# A nanobody against ribonuclease VapC

The target was ribonuclease VapC from Pseudomonadota, possibly a single domain of it: MRAADVFLDTNVVLYLLSADARKADVAETLIQRGGTVSVQVLNEAAAVARRKLQMPLAEIREWLAAVRACCAVVPLTVAEHDEALRLCERYALAFYDALIVAAALAAGAQVLYTEDLQPGLVIDGRLQVVNPFAVDN

The starting nanobody, numbered sequentially rather than by an antibody scheme, was: EVQLVESGGGLVQPGGSLRLSCAASGFVFLLYRMSWVRQAPGKGLEWVSYISLSGLTINYADSVKGRFTISRDNSKNTLYLQMNSLRAEDTASYYCARHSRDGDALAVWGQGTLVTVSS

Structure prediction before any mutation:
Amino acid sequence: MRAADVFLDTNVVLYLLSADARKADVAETLIQRGGTVSVQVLNEAAAVARRKLQMPLAEIREWLAAVRACCAVVPLTVAEHDEALRLCERYALAFYDALIVAAALAAGAQVLYTEDLQPGLVIDGRLQVVNPFAVDN
Amino acid sequence: EVQLVESGGGLVQPGGSLRLSCAASGFVFLLYRMSWVRQAPGKGLEWVSYISLSGLTINYADSVKGRFTISRDNSKNTLYLQMNSLRAEDTASYYCARHSRDGDALAVWGQGTLVTVSS
């Protein structure tokens, strides 16, 4: 699986800062392999780090710059917004979940790593949703 | 496996210089804040220097300011400490330490490298 085939959701980026060693190690492995995030993933990660973790902005900037050194970053446009609305209707997704899926589709990803969606869901027959933090053997 | 391996210690005369290196492996080095910590014989641990992920923020203990320089090369997964104008009181085991993901705790340590400053 090439890095261009993988899209990482916000919770993957946030688990880099987690005290849960298992999930943090998984997140670090995914980031090290590389992949794609959207600007919205970076924005959400920054907002959560500031609000819930009370990180100084200088530290958030350095942290997300490190994520950007490991991953490709794609913008969101009106096309992804419109696609998110379609995905909400077709798959009954919450809007921000649909927006992440839309960004992954636009990036040409084959796998979306996230904790928040139904594991095993396949969007439009081409994007597989995978929970990399699930506990199984 | 997570490892930090220090090198570059040795015997040096007062006023001399040494450059310590710390090779990191088993983790994504550029995602971690790093520090140098030292322990003089029979003494407690003394924090020496801190460096942020990209090196934008650097701090030193007052006892080493102006004489020691911390740096990192994220492409080589290596932390450095350039020690100039060494004094007898700098004699210690020097440890490379990785901060915890979420803050200030020094969660992972190397084995240390001994620096002896003596005539």

Every structure and binding outcome here was predicted, and nothing was measured.

## G55H

Predicted binding went down with G55H. In the starting design, our first reference, G55 of CDR2 only grazed target E62, and with histidine there the nanobody could not be placed reliably. The old contact explained little, though the loop may have needed glycine's small size or backbone freedom. The swap was dropped.

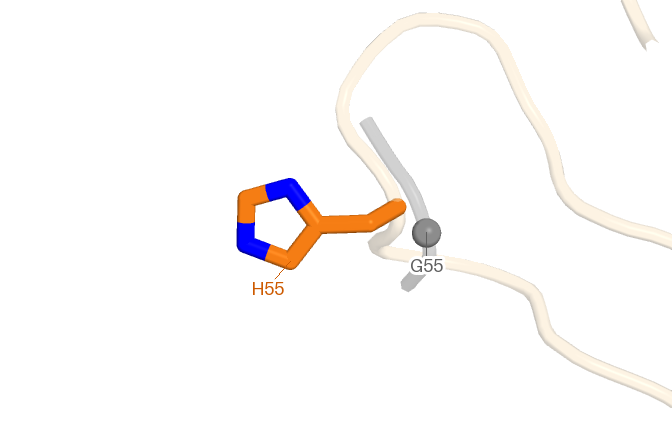
G55H, with no target residue near enough to draw; close-ups show old side chains in gray, new ones in orange and target residues in blue. The close-ups each come from a single predicted structure, whose polar contacts are dashed; the text goes by what most predictions agree on, which may be fewer bonds.

## S52R

Compared with the reference, S52R produced looser predicted binding. S52 in CDR2 had hydrogen-bonded to target E62. Arginine might seem a natural partner for a glutamate, but the mutant had no dependable binding mode, perhaps because so long a side chain could not settle its charge there. Serine stayed.

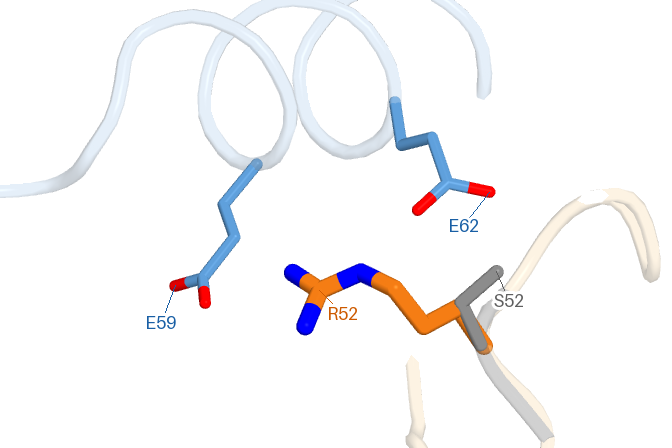
S52R laid onto the earlier design's pose, with target E59 and E62.

## L30I/S54A

Computed against the reference, L30I/S54A was positive for binding. In CDR1, L30 had rested against target A66 and C70, while isoleucine touched only A66. In CDR2, alanine gave up the hydroxyl's hydrogen bond to target E62, but kept the backbone bond and leaned against the glutamate. The hydroxyl was evidently dispensable, although neither swap could be credited alone. This mutant became the reference.

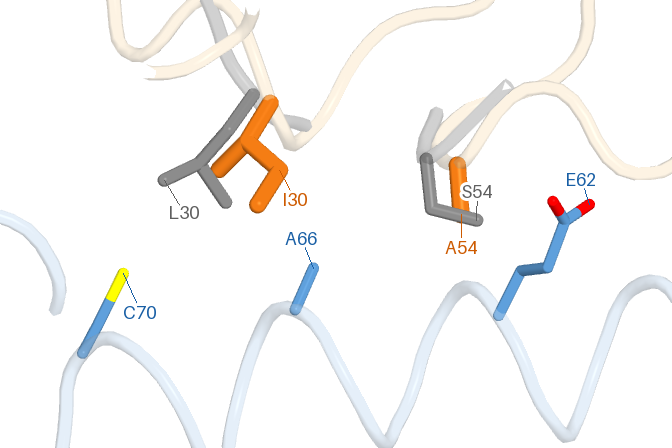
L30I/S54A, with target E62, A66 and C70.

## S52L/R101Y/D102I

With S52L/R101Y/D102I, predicted binding fell, and the pose became uncertain. S52 had hydrogen-bonded to target E62. In CDR3, R101 had lain against target A24 and formed salt bridges with D25 and E28, while D102 only brushed target L17 and A19. Tyrosine could not replace the arginine's charge, which made it a plausible culprit, but the swaps were confounded. The reference stood.

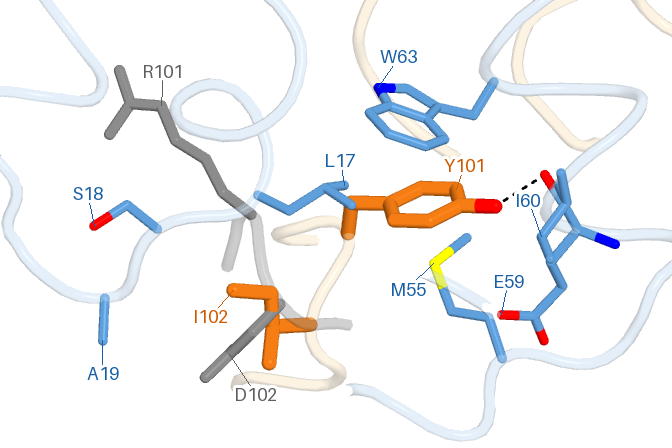
R101Y and D102I from this mutant, with target residues including L17, A19, E59 and W63.

## S52R/L56F

S52R/L56F produced much looser predicted binding than the reference and was discarded. Both binder positions had engaged target E62, S52 by a hydrogen bond and L56 through packing and a backbone bond. No trustworthy complex emerged. Arginine had already fared poorly alone, and an aromatic ring nearby may have added crowding around the glutamate.

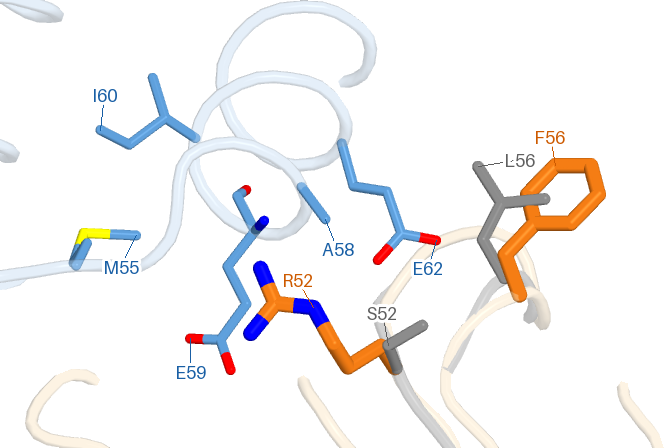
S52R/L56F laid onto the earlier design's pose, with target residues including A58, E59 and E62.

## L53A/L56S/R101G

The computed outcome for L53A/L56S/R101G was strongly negative for binding, with no settled placement. Binder L53 had covered target E62 and W63, L56 had lain against E62, and R101 had paired with D25 and E28. Shortening them all probably stripped nonpolar surface from CDR2 and charge pairing from CDR3 at once. None was carried forward.

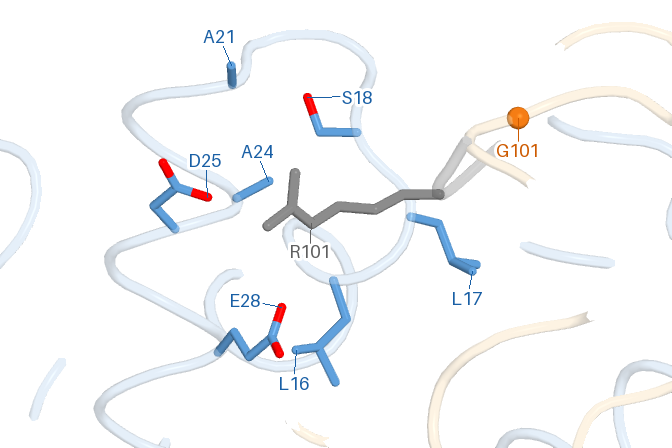
R101G from this mutant, laid onto the earlier design's pose, with target residues including A24, D25 and E28.

## V28G

Predicted binding dropped with V28G. V28 in CDR1 had sat against target E28 and Q32, with a backbone hydrogen bond to E28, whereas the mutant's position was unresolved. Glycine can still make backbone bonds, so lost side-chain packing or a floppier loop seemed the likelier cause. Valine was retained.

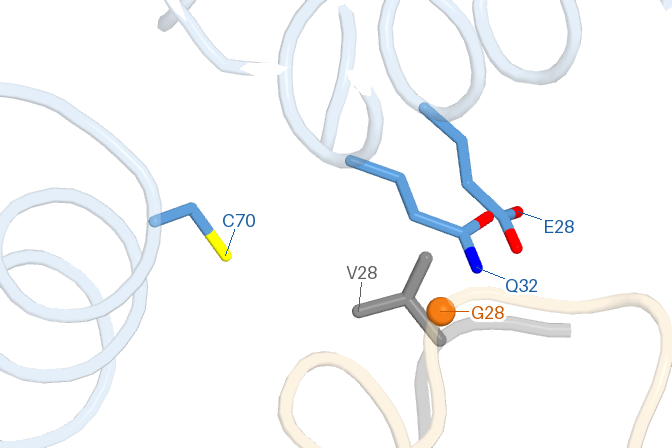
V28G, with target E28, Q32 and C70.

## R33K/L53V

Relative to the reference, R33K/L53V produced far looser predicted binding and no reliable pose. R33 in CDR1 had formed a salt bridge with target E59, and L53 had contacted target E62 and W63. Lysine preserved the charge with less reach, while valine shortened the side chain and branched it next to the backbone. This mutant alone could not apportion blame, and it was set aside.

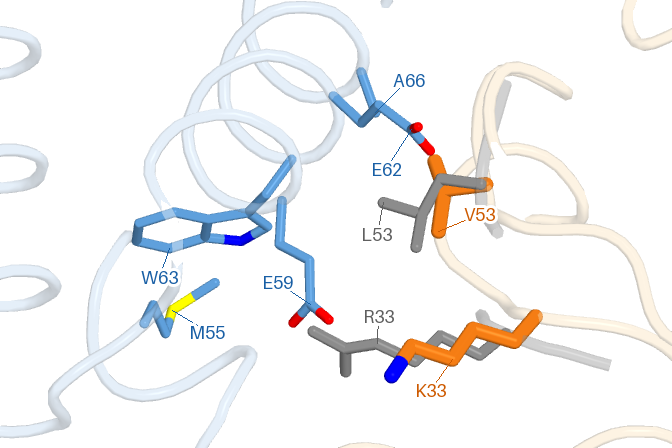
R33K/L53V, with target residues including E59, E62 and W63.

## S52L

Computed on its own, S52L was positive for binding. Leucine traded the serine's hydrogen bond for packing against target E62, and the surrounding contacts shifted. Binder L53 gained a backbone bond to E62 and contact with target A66, while binder L31 reached target E28 and binder V28 lost its backbone bond to that residue.

A glutamate has a nonpolar stem as well as a charged tip, and covering that stem probably seated CDR2 better. The result also suggested that the CDR3 swaps had been the trouble in S52L/R101Y/D102I. S52L became the reference.

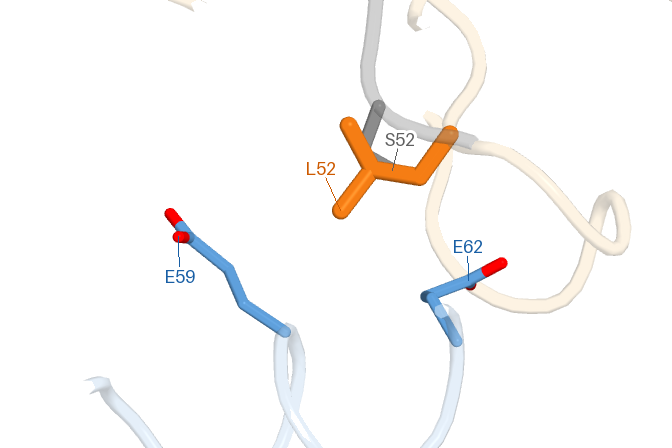
S52L, with target E59 and E62.

## L56F/T57F/R101W

Predicted binding fell sharply with L56F/T57F/R101W, and the nanobody found no convincing seat. Binder L56 had rested on target R61 and E62, and T57 had bonded to E62 through both backbone and side chain. The aromatic residues added bulk while removing the threonine's hydroxyl and the charge that R101 offered target D25 and E28. Any of these could have mattered, and the reference was unchanged.

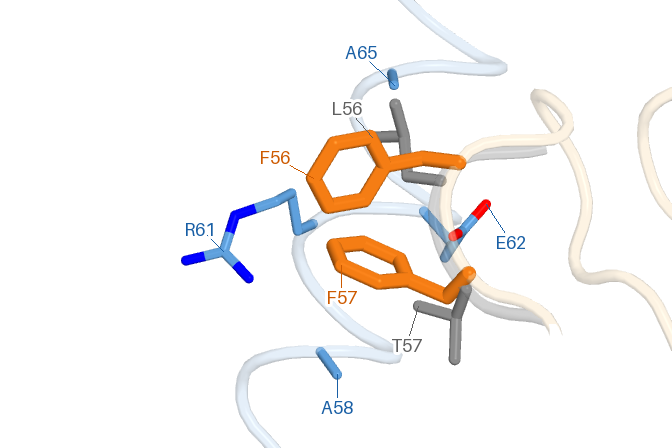
L56F and T57F from this mutant, laid onto the earlier design's pose, with target A58, R61, E62 and A65.

## I30R/L52S/R101P

I30R/L52S/R101P produced much weaker predicted binding than the reference and was not kept. It put a charge where binder I30 had met target A66, undid the favorable leucine against target E62, and replaced the salt-bridging R101 with a backbone-constraining proline. Each was a plausible liability, but the model was too uncertain to show the new contacts.

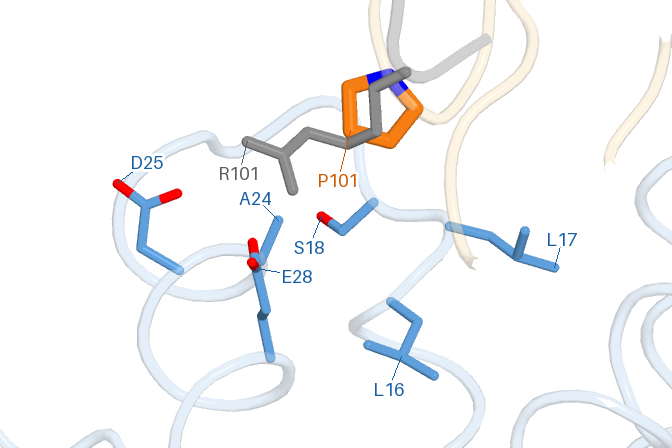
R101P from this mutant, with target residues including A24, D25 and E28.

## L52N/L53M

For L52N/L53M, the computed outcome was heavily negative for binding, and the docking was unreliable. Binder L52 had covered target E62, while L53 had spanned E62, W63 and A66. Asparagine made position 52 polar again, which fitted the apparent preference for leucine there, though the more flexible methionine could also have contributed. Both leucines stayed.

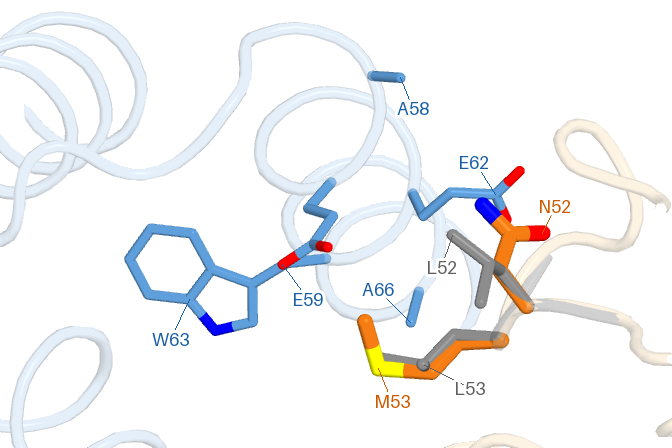
L52N/L53M laid onto the earlier design's pose, with target residues including E59, E62, W63 and A66.

## A54R

Predicted binding went down steeply with A54R. Binder A54 had held target E62 through a backbone hydrogen bond, and the mutant could not be positioned with any assurance. Since serine and alanine had both been accommodated, arginine was probably too large for a spot so close to the target helix, despite its complementary charge. Alanine remained.

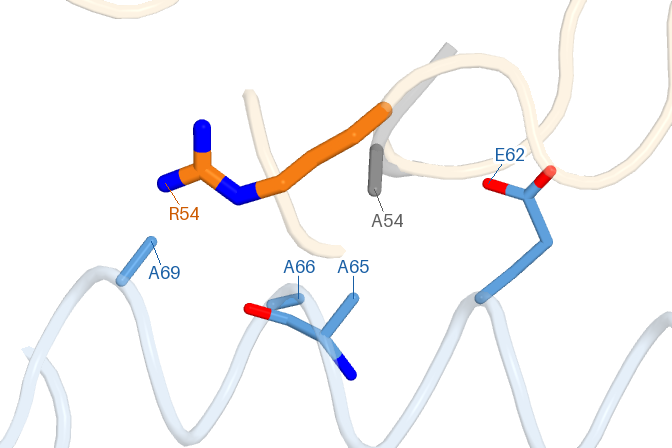
A54R laid onto the earlier design's pose, with target E62, A65, A66 and A69.

## Y32R/A54P

Against the reference, Y32R/A54P produced far looser predicted binding, without a credible pose. Y32 in CDR1 had both hydrogen-bonded to target E28 and lain against it, a fit arginine might not reproduce. Proline lacks an amide hydrogen, so it probably could not maintain the backbone bond from binder A54 to target E62. The effects could not be separated, and both swaps were dropped.

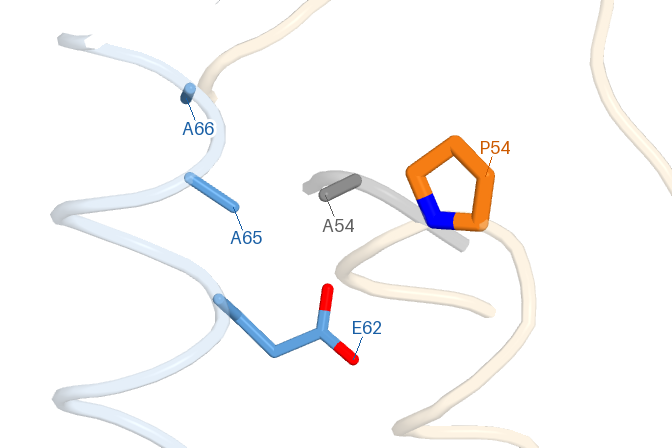
A54P from this mutant, laid onto the earlier design's pose, with target E62, A65 and A66.

## F27M/L53Q/D102N

The computed outcome for F27M/L53Q/D102N was positive for binding. Binder positions 27 and 102 made no persistent target contact before or after. Q53 kept the backbone bond and packing at target E62 but lost the leucine's contacts with W63 and A66, while binder L31 picked up target I31.

These contacts did not readily explain the gain. Removing a negative charge facing an acidic target surface may have helped, but no swap was isolated. All three entered the reference.

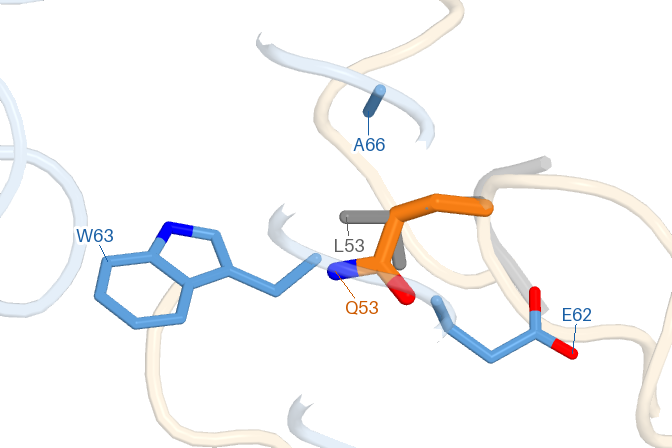
L53Q from this mutant, with target E62, W63 and A66.

## L56D

With L56D, predicted binding declined. The backbone bond to target E62 survived, but the leucine's packing against target R61 and E62 vanished, and the aspartate's charge sat close to that of E62. Repulsion and lost nonpolar contact were the likely costs, and no salt bridge to R61 appeared in compensation. Leucine was kept.

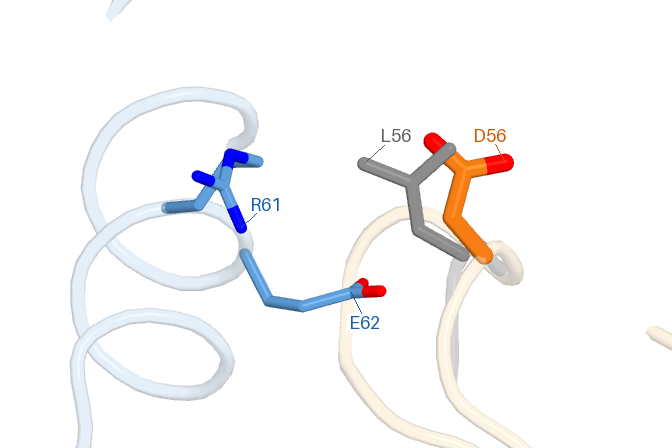
L56D, with target R61 and E62.

## R33K

Alone, R33K produced tighter predicted binding and became the reference. Lysine preserved the salt bridge to target E59. The only new contact brought binder D104 near the like charge of E59, so the contacts did not account for the improvement. In hindsight, valine was the likelier problem in R33K/L53V, although the background had changed since then.

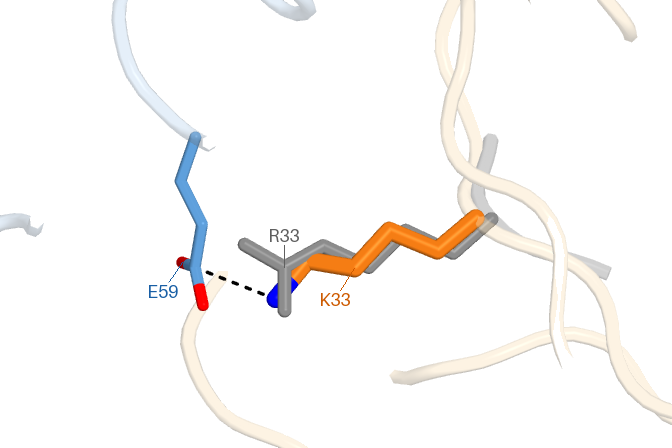
R33K, with target E59.

## Q53I/L56N

Computed against the reference, Q53I/L56N was strongly negative for binding and left the pose undetermined. Binder Q53 had by now come to rest on target A66 as well as E62, and L56 lay against target R61 and E62. Isoleucine branches next to the backbone, like the valine tried earlier, and asparagine offered less nonpolar surface than leucine. Either might have unsettled CDR2, and neither was adopted.

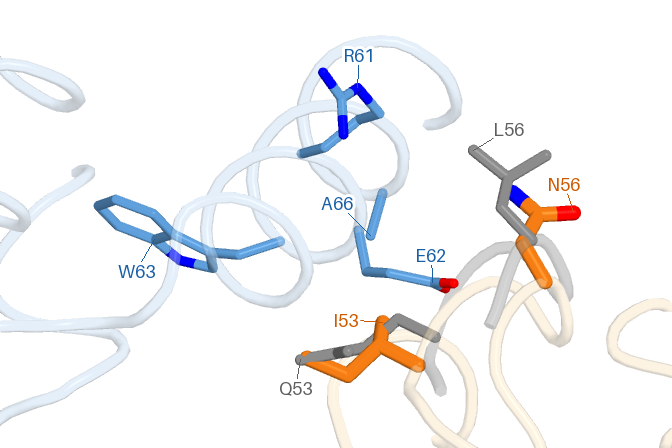
Q53I/L56N, with target R61, E62, W63 and A66.

## The final design

The best design carried F27M/L30I/R33K/S52L/L53Q/S54A/D102N. Its predicted binding was far better than the start's, with moderate confidence in the modelled interface.

Its sequence was: EVQLVESGGGLVQPGGSLRLSCAASGMVFILYKMSWVRQAPGKGLEWVSYILQAGLTINYADSVKGRFTISRDNSKNTLYLQMNSLRAEDTASYYCARHSRNGDALAVWGQGTLVTVSS

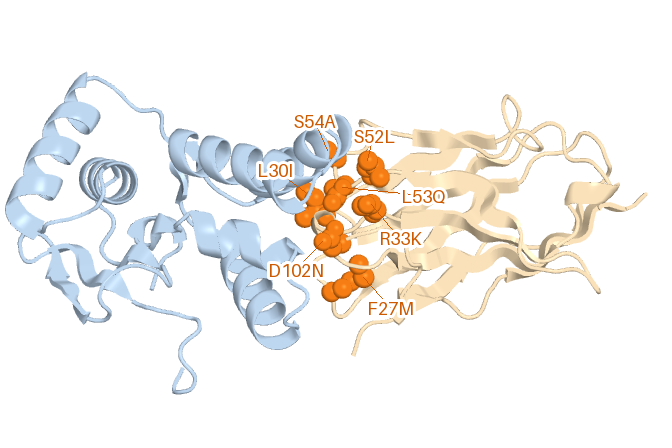
The final complex, with the target in pale blue, the binder in pale orange and side chains that differ from the start as orange spheres.

## What this target wants

The predictions favored a CDR2 wrapped closely around target E62, with backbone hydrogen bonds from binder positions 53 through 57 and the hydroxyl of T57 holding the glutamate. Leucines at 52 and 56 supplied nonpolar cover, and small residues suited 54 and 55. Position 53 accommodated leucine or glutamine, while mutants with alanine, valine, isoleucine or methionine there all lost ground, always alongside other swaps.

On either side, the models favored positive charges on the binder: lysine at 33 for target E59, and arginine at 101 for target D25 and E28, though R101 was never changed alone. In CDR1, nonpolar V28, I30 and L31 met target Q32, A66 and the L16/I31 patch respectively, while Y32 bonded to target E28.

The predictions argued against bulk at binder positions 54 and 55, glycine at 28 and a negative charge at 56. Above all, an acidic site did not welcome arginine everywhere. At 52 and 54 it weakened predicted binding, and target E62 appeared better served by backbone hydrogen bonds and snug packing.